# A nanobody interface with the C-terminal domain of KaiA

## The starting design

The starting design was a 118-residue nanobody (VHH) modelled against the C-terminal domain of KaiA, a circadian clock oscillator protein from Thermosynechococcus vestitus. All structures and binding outcomes described here were computational predictions, and none was measured.

Target sequence: DTAFFFRRMSPADKRKLLDELRSIYRTIVLEYFNTDAKVNERIDEFVSKAFFADISVSQVLEIHVELMDTFSKQLKLEGRSEDILLDYRLTLIDVIAHLCEMYRRSIPR

Starting nanobody sequence: QVQLVESGGGMVQPGGSLRLSCAASGFIFSDYFMSWVRRAPGKGPEWVSTINILGDTTNYADSVKGRFTISRDNAKNTLYLQMNSLKPEDTALYYCAALNAIFGLQHWGQGTQVTVSS

In silico complex, binder last:
Amino acid sequence: DTAFFFRRMSPADKRKLLDELRSIYRTIVLEYFNTDAKVNERIDEFVSKAFFADISVSQVLEIHVELMDTFSKQLKLEGRSEDILLDYRLTLIDVIAHLCEMYRRSIPR
Amino acid sequence: QVQLVESGGGMVQPGGSLRLSCAASGFIFSDYFMSWVRRAPGKGPEWVSTINILGDTTNYADSVKGRFTISRDNAKNTLYLQMNSLKPEDTALYYCAALNAIFGLQHWGQGTQVTVSS
């Protein structure tokens, strides 16, 4: 029963799942604009893990914001523009769209 | 502290093989595209090969296609270059380099010498 899987995990299992999702999302971001990368397989992996663990869209947004904040801090320390990070809103939209499609397909007829 | 340490270079006869390694520490290796670059005596840097983060996309300079194979092991934080059918023209100091999609070229190693002589 995936509907409550994450909420019933031990604190250690929750941390492990979130760390896995963060790691996959980081790879998706870093590969996203590489025209030869097979990033769609990573998006599918992320979305599948999130869907079956009943991870909310709000949680996905938190993962994205945490990563962008991490990169923002480093760019600021280097005195560089953060404008490149705005491009990764497309990545977030793509991931959310895939997740929404899984929910759409799961609705009974 | 960040380190990229190349190894596996040496002297070899034409037609021989060598395997270079590049051990990474002090940074998140799996955040980086990795490249091999070489510098022959008296010449500027020449790009050799690049591998993406996942290790499933590789690119090679025309001069080495079919003879060299780049690979990586993210669990061991190590980049490799398998060099076969070596030619005198391959003689150079070989560096590994780490490239991040957001931050650009970030790290270089000290290089390992490859000498191919008849």
């Amino acid at each position: 029963d995936t509907a409550f899987f994450f909420r019933r995990m031990s604190p250690a299992d929750k941390r492990k799942l979130l760390d896995e999702l963060r790691s996959i999302y980081r790879t998706i971001v870093l590969e996203y604009f590489n025209t030869d990368a097979k990033v769609n397989e990573r998006i599918d992996e992320f979305v599948s893990k999130a869907f079956f663990a009943d991870i909310s869209v709000s949680q996905v947004l938190e993962i994205h914001v945490e990563l962008m904040d991490t990169f923002s801090k480093q760019l600021k320390l280097e005195g560089r523009s953060e404008d490149i990070l705005l491009d990764y809103r497309l990545t977030l939209i793509d991931v959310i769209a895939h997740l929404c499609e899984m929910y759409r397909r799961s609705i009974p007829r | 502290q960040v380190q990229l340490v190349e190894s596996g270079g040496g002297m070899v006869q034409p037609g021989g093989s060598l395997r270079l390694s590049c051990a990474a520490s002090g940074f998140i290796f799996s955040d980086y595209f990795m490249s091999w670059v070489r510098r022959a005596p008296g010449k500027g840097p020449e790009w050799v090969s690049t591998i993406n983060i996942l290790g499933d996309t590789t690119n090679y300079a025309d001069s080495v296609k079919g003879r060299f194979t780049i690979s990586r092991d993210n669990a061991k934080n190590t980049l490799y270059l398998q060099m076969n059918s070596l030619k005198p023209e391959d003689t150079a100091l070989y560096y590994c380099a780490a490239l991040n999609a957001i931050f650009g070229l970030q790290h270089w190693g000290q290089g390992t010498q490859v000498t191919v002589s008849s």

Residues are numbered sequentially along each chain, not by an antibody scheme. All three binding loops (CDRs) met the target. In CDR1, D31 formed a salt bridge with target R26 and lay against target L30, while binder F33 rested on target N34. In CDR2, N52, I53 and L54 gathered around target E31, with L54 also touching target T27 and R42, and T57 hydrogen-bonded to the backbone of target D36.

In CDR3, A101 touched target L30. Binder I102 and F103 covered a largely hydrophobic helical surface formed by target F71, Q74, L75, L85 and Y88, and both made backbone hydrogen bonds to target R80. Each new design was compared with the working design, meaning the best one up to that point.

## CDR3 and CDR2 on the target helices

The first design combined T to S at position 57, A to K at position 101, I to V at position 102 and L to K at position 105. It outperformed the start in silico and became the working design. S57 kept the hydrogen bond to target D36 and added contact with target K38. K101 left target L30 to lie against N34 and hydrogen-bond to the backbone of target F33. V102 kept target F71 and Y88 and gained V29 and L30, giving up L75, L85 and the bond to R80.

Where L105 had made no consistent contact, K105 formed a salt bridge with target E78, although it sat near the like charge of R80. Elsewhere, binder F33 reached target A37, D56 gained a backbone hydrogen bond to target K38, and I53 lost its own to target E31. The gain could not be assigned to any one replacement.

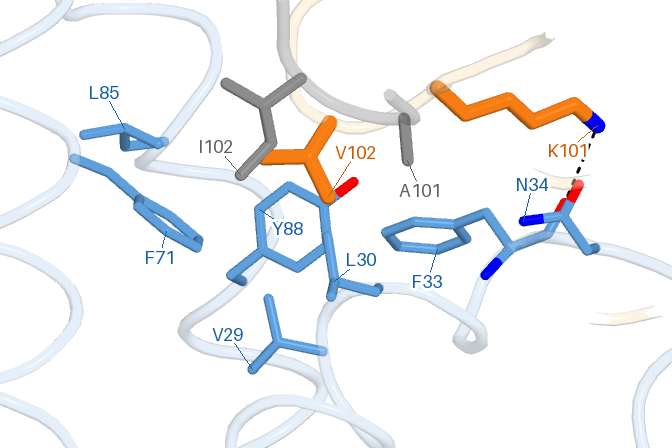
I to V at position 102 and A to K at position 101, with old side chains in gray, new ones in orange, and target residues including L30, F33, N34, F71 and Y88 in blue. These views use one predicted model apiece and draw its polar contacts as dashes; the text counts only contacts that most of the models share.

With F to L at position 103, predicted affinity increased, and the replacement was kept. Leucine touched the same target residues as phenylalanine (F71, Q74 and L75) and retained the backbone hydrogen bond to R80. Binder K105 was also no longer close to target R80. The smaller aliphatic side chain may have fitted this surface more easily.

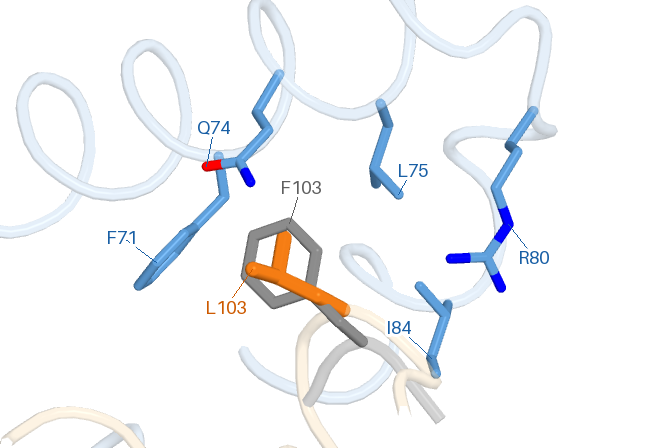
F to L at position 103, with target F71, Q74, L75, R80 and I84.

The next design paired I to V at position 53 with G to N at position 104. It was expected to be a stronger binder, and both replacements were carried forward. I53 had touched target T27, L30 and E31, whereas the shorter valine touched only E31. Position 104 went from grazing target R80 to making a backbone hydrogen bond with it. This comparison did not separate the two effects.

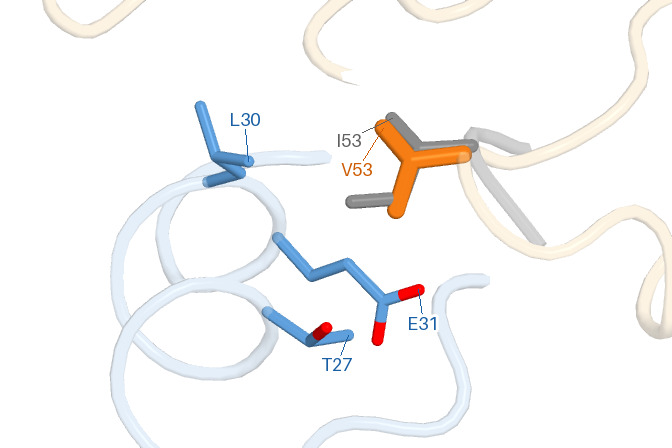
I to V at position 53, with target T27, L30 and E31.

## Polar contacts of the three loops

Replacing D with I at position 31 was predicted to diminish binding greatly and was not kept. The aspartate had formed a salt bridge with target R26 while resting on L30. With isoleucine, the nanobody could not be placed reliably on the target. A hydrophobic side chain might suit the leucine, but it offers the arginine no countercharge, which probably mattered more.

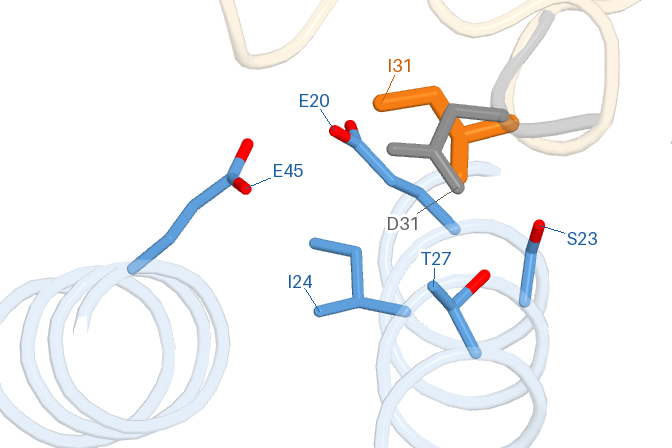
D to I at position 31, with the previous binder overlaid on the new pose near target E20, S23, I24, T27 and E45.

Another design carried D to V at position 31, L to N at position 54, D to Q at position 56 and K to Y at position 101. It underperformed badly in silico and was set aside. In the working design, D31 and D56 made salt bridges with target R26 and R42 respectively, L54 lay against target T27 and R42, and K101 engaged target F33 and N34. No dependable binding mode emerged for the variant. Removing both acidic groups was a plausible cause, but the other replacements could also have contributed.

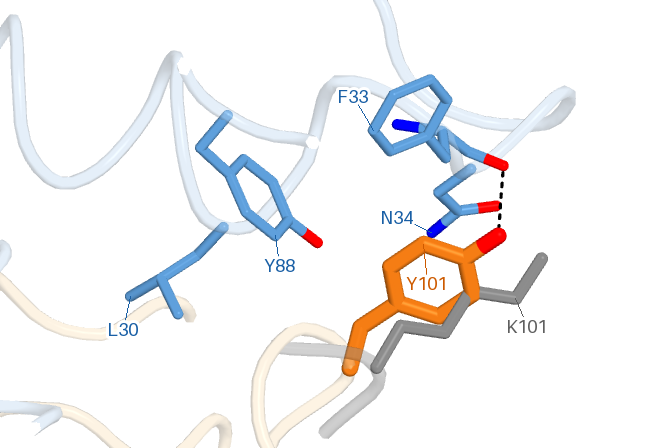
K to Y at position 101, with target L30, F33, N34 and Y88.

When K to H at position 101 was combined with N to W at position 104, predicted affinity decreased sharply, and neither was retained. K101 had hydrogen-bonded to the backbone of target F33, and N104 had made a backbone bond to target R80. The new complex was too uncertain for its contacts to be read. Histidine may have lacked the reach of lysine, or tryptophan may have crowded the loop.

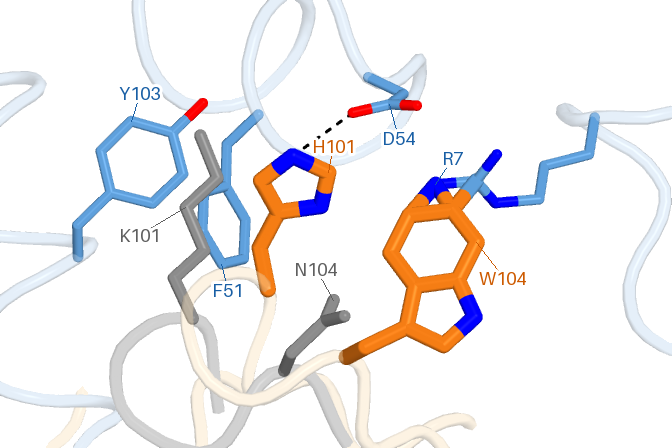
K to H at position 101 and N to W at position 104, with the previous binder overlaid on the new pose near target R7, F51, D54 and Y103.

On its own, D to G at position 31 was expected to hurt severely, so aspartate stayed. Glycine removed the side chain that had met target R26 and L30, and the nanobody again had no well-defined placement. Since glycine adds no bulk, the lost charge was a likelier common explanation than crowding at this position.

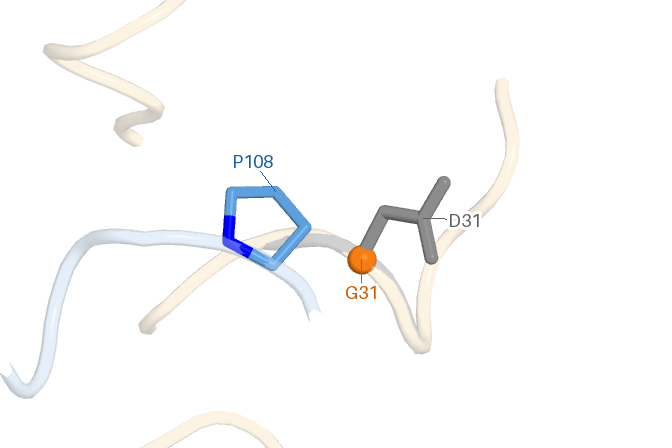
D to G at position 31, with the previous binder overlaid on the new pose near target P108.

## The margins of CDR2 and CDR3

Q to T at position 106 was predicted to boost binding slightly and entered the working design. Neither residue made a persistent contact with the target, so the contacts did not explain this small gain.

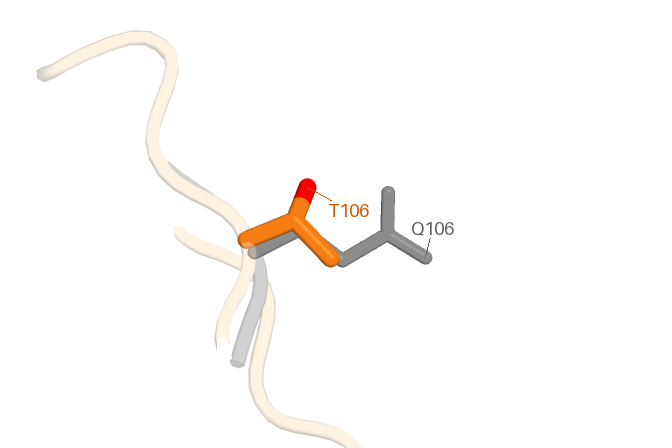
Q to T at position 106, with no target residue close enough to be drawn.

The design with T to L at position 50 was expected to be a much weaker binder and was dropped. Threonine had only brushed target D36, whereas leucine pressed against it. In CDR3, K101 exchanged packing on target N34 for target F33, N104 reached target I84, and L103 lost target Q74. Placing a nonpolar group against a carboxylate may have displaced water without supplying a hydrogen bond in return.

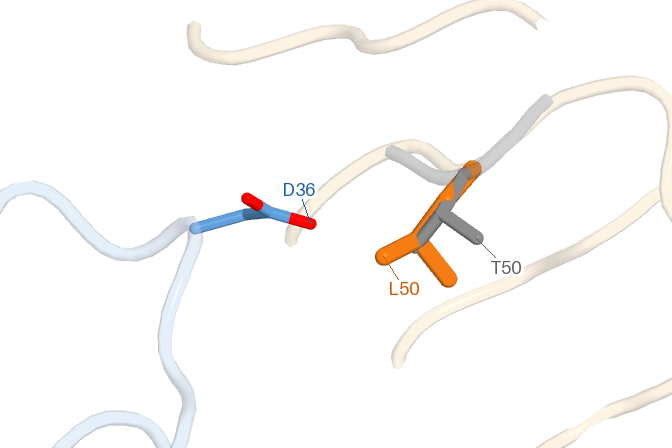
T to L at position 50, with target D36.

N to I at position 100 increased predicted affinity and was adopted. Asparagine had made only marginal contact with target L30, while isoleucine settled against it. Binder V102 gave up its own contact with L30 and gained a backbone hydrogen bond to target Y88, and K101 added packing against target F33. Unlike the leucine at position 50, this hydrophobic side chain met a hydrophobic partner, which probably accounted for the benefit.

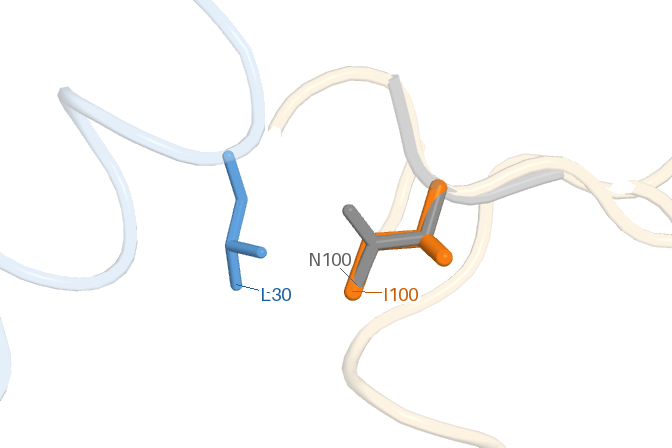
N to I at position 100, with target L30.

## The turns of CDR2 and CDR3

With V to P at position 53, the design underperformed by a wide margin in silico, and valine was retained. V53 had rested on target E31, but the proline variant gave no trustworthy pose. Proline restricts the backbone and lacks an amide hydrogen, so it may have distorted the turn that presents binder N52 and L54.

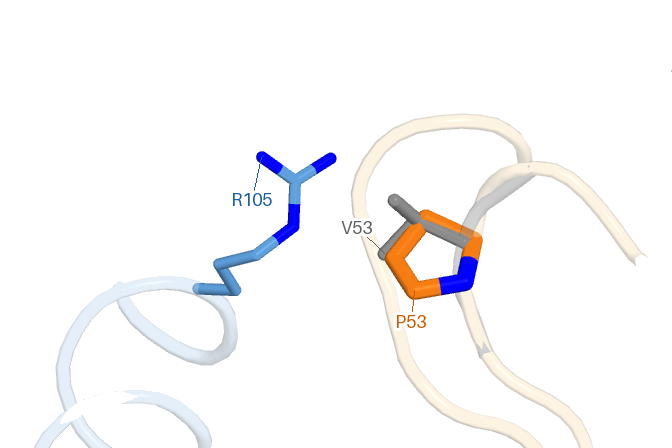
V to P at position 53, with the previous binder overlaid on the new pose near target R105.

Reverting N to G at position 104 left predicted affinity about the same, and the working design kept asparagine. The backbone hydrogen bond to target R80 survived, although binder K105 moved near that arginine and L103 lost contact with target Q74. The asparagine side chain therefore seemed dispensable here. This hinted that V53 had supplied the earlier paired gain, though the surrounding sequence had since changed.

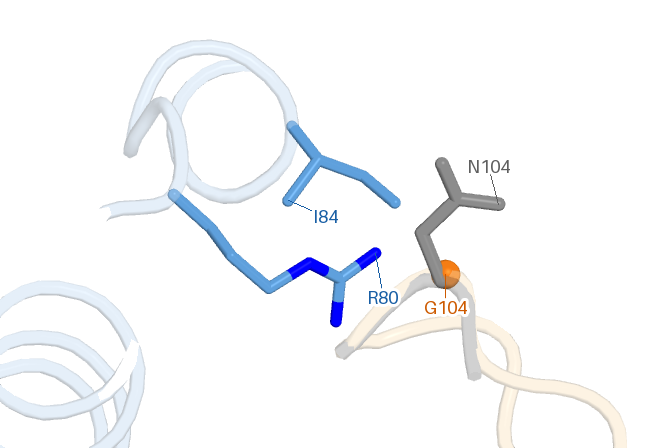
N to G at position 104, with target R80 and I84.

L to N at position 54, this time alone, was predicted to diminish binding substantially and was not carried forward. Leucine had lain against target T27 and R42, and without it no reliable complex was obtained. Asparagine is similar in size but polar, and was probably a poor match for the threonine methyl group and the aliphatic part of the arginine.

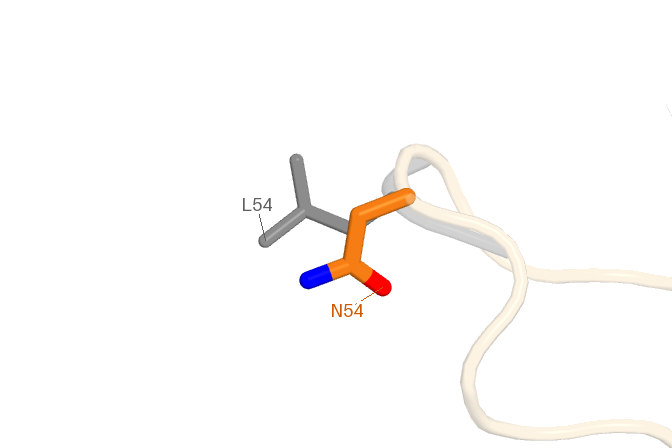
L to N at position 54, with the previous binder overlaid on the new pose and no target residue close enough to be drawn.

A further design joined L to Y at position 54, D to Q at position 56, L to I at position 103 and N to G at position 104. Predicted affinity decreased steeply, leaving the working design unchanged. The replacements affected the L54 contacts, the salt bridge from D56 to target R42, and the fit of L103 against target F71, Q74 and L75. The resulting pose was too doubtful to interpret. Because G104 alone had been neutral, the cause more likely lay among the other three.

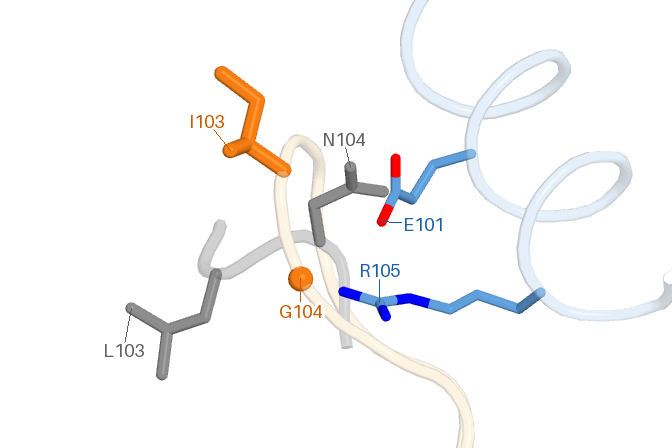
L to I at position 103 and N to G at position 104, with the previous binder overlaid on the new pose near target E101 and R105.

## The target's D36 loop and F71 surface

F to Y at position 33 of the binder was expected to help, and it joined the working design. The ring kept its contacts with target E31 and N34, and tyrosine also touched and hydrogen-bonded to target D36. Elsewhere, N104 gained target I84 and L103 lost target Q74. The added hydroxyl probably gave the aspartate the polar partner that leucine at position 50 could not provide.

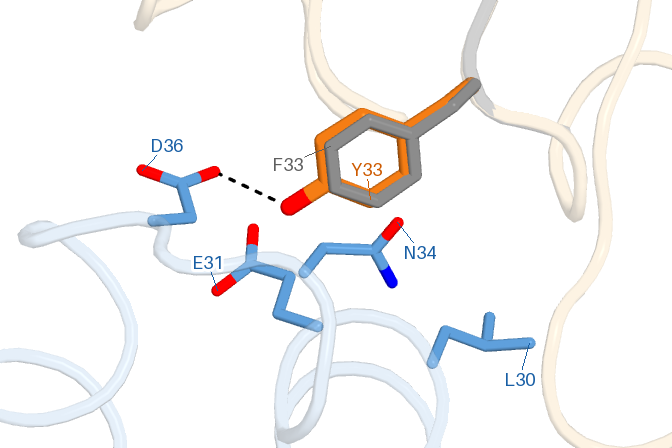
F to Y at binder position 33, with target L30, E31, N34 and D36.

L to W at position 103 underperformed markedly in silico and was discarded. Tryptophan retained target F71 and L75 and the backbone bond to R80, and added packing against Q74 and R80. Binder S57 and V102 also gained packing, on target D36 and L30 respectively. However, N52 and S57 lost their hydrogen bonds to target D36, and V102 lost its bond to target Y88. The large ring may have shifted the whole nanobody, consistent with the earlier preference for leucine over phenylalanine.

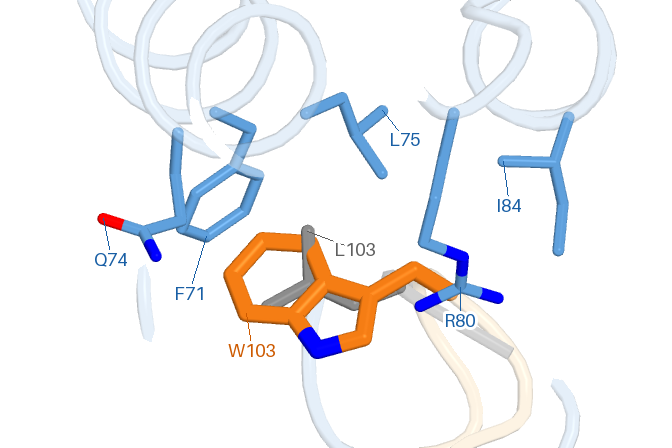
L to W at position 103, with target F71, Q74, L75, R80 and I84.

## Around target E31, E78 and R26

The design with V to Y at position 53 was expected to be a far weaker binder and was not adopted. By this stage valine only skimmed target T27, L30 and E31, yet tyrosine left the nanobody without a credible placement. Together with the isoleucine and proline variants, this suggested a need for a compact residue that leaves the backbone undisturbed.

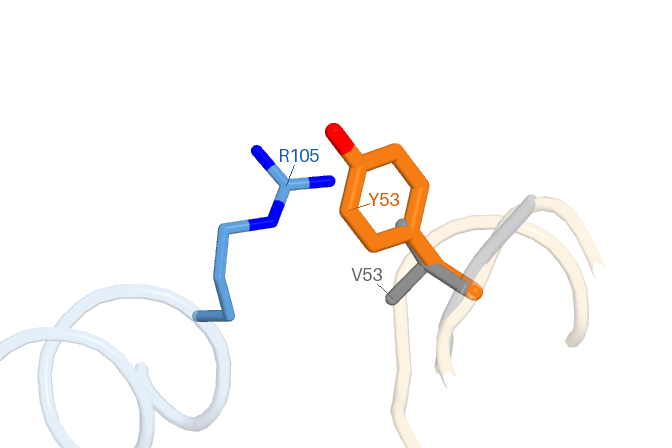
V to Y at position 53, with the previous binder overlaid on the new pose near target R105.

Reverting K to L at position 105 was expected to hurt greatly, and lysine remained. K105 had formed a salt bridge with target E78 and lain against R80, whereas the leucine variant could not be positioned with confidence. The salt bridge appeared important in this background, even though the starting design had adopted a pose with leucine here.

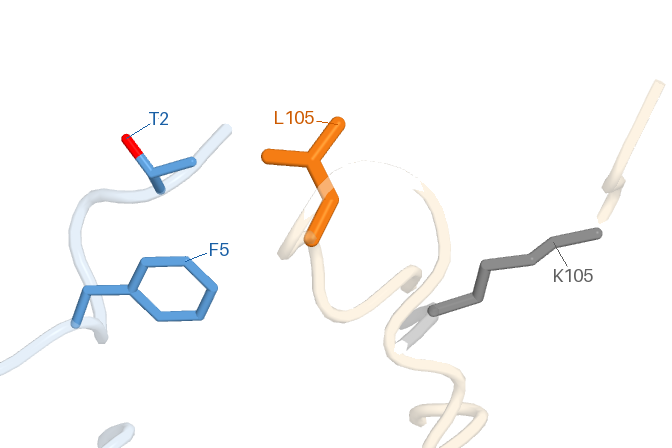
K to L at position 105, with the previous binder overlaid on the new pose near target T2 and F5.

D to Q at position 31 caused a large decrease in predicted affinity and was not kept. Aspartate had still paired with target R26 and touched L30, and glutamine yielded no convincing complex. A neutral polar residue thus served no better than isoleucine or glycine, supporting the inference that the negative charge mattered.

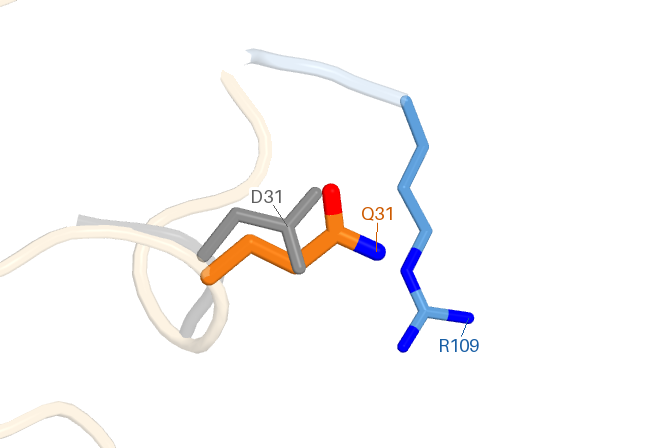
D to Q at position 31, with the previous binder overlaid on the new pose near target R109.

## The complete interface

The best design overall was the working design established by F to Y at position 33. It also carried V53, S57, I100, K101, V102, L103, N104, K105 and T106, and it far outperformed the starting nanobody in silico, with a confidently predicted interface.

Final nanobody sequence: QVQLVESGGGMVQPGGSLRLSCAASGFIFSDYYMSWVRRAPGKGPEWVSTINVLGDSTNYADSVKGRFTISRDNAKNTLYLQMNSLKPEDTALYYCAALIKVLNKTHWGQGTQVTVSS

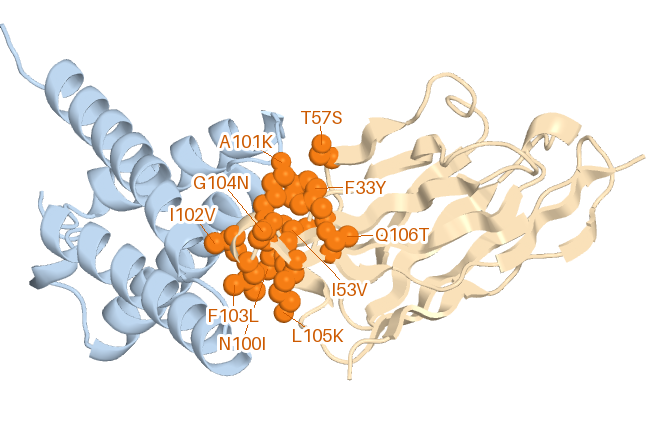
The whole final complex, with the target in pale blue, the binder in pale orange and side chains that differ from the start as orange spheres.

The predictions favored medium-sized aliphatic side chains on the target helices: I100 against target L30, V102 against V29, F71 and Y88, L103 against F71 and L75, and L54 against T27. Around these they favored complementary charges, most clearly aspartate at binder position 31 for target R26 and lysine at 105 for target E78. Binder D56 paired with target R42 and K101 bonded to the backbone of target F33, although neither position was changed alone. Target D36 was best served by hydrogen-bonding partners, namely binder Y33, N52 and S57, while position 104 accepted either asparagine or glycine.

The predictions disfavored removing the charge at binder position 31 or 105, making 54 polar, setting leucine at 50 against target D36, and placing proline or tyrosine at 53 or tryptophan at 103. Added packing was favored where it matched the chemistry of the target surface and left the surrounding hydrogen bonds and salt bridges intact.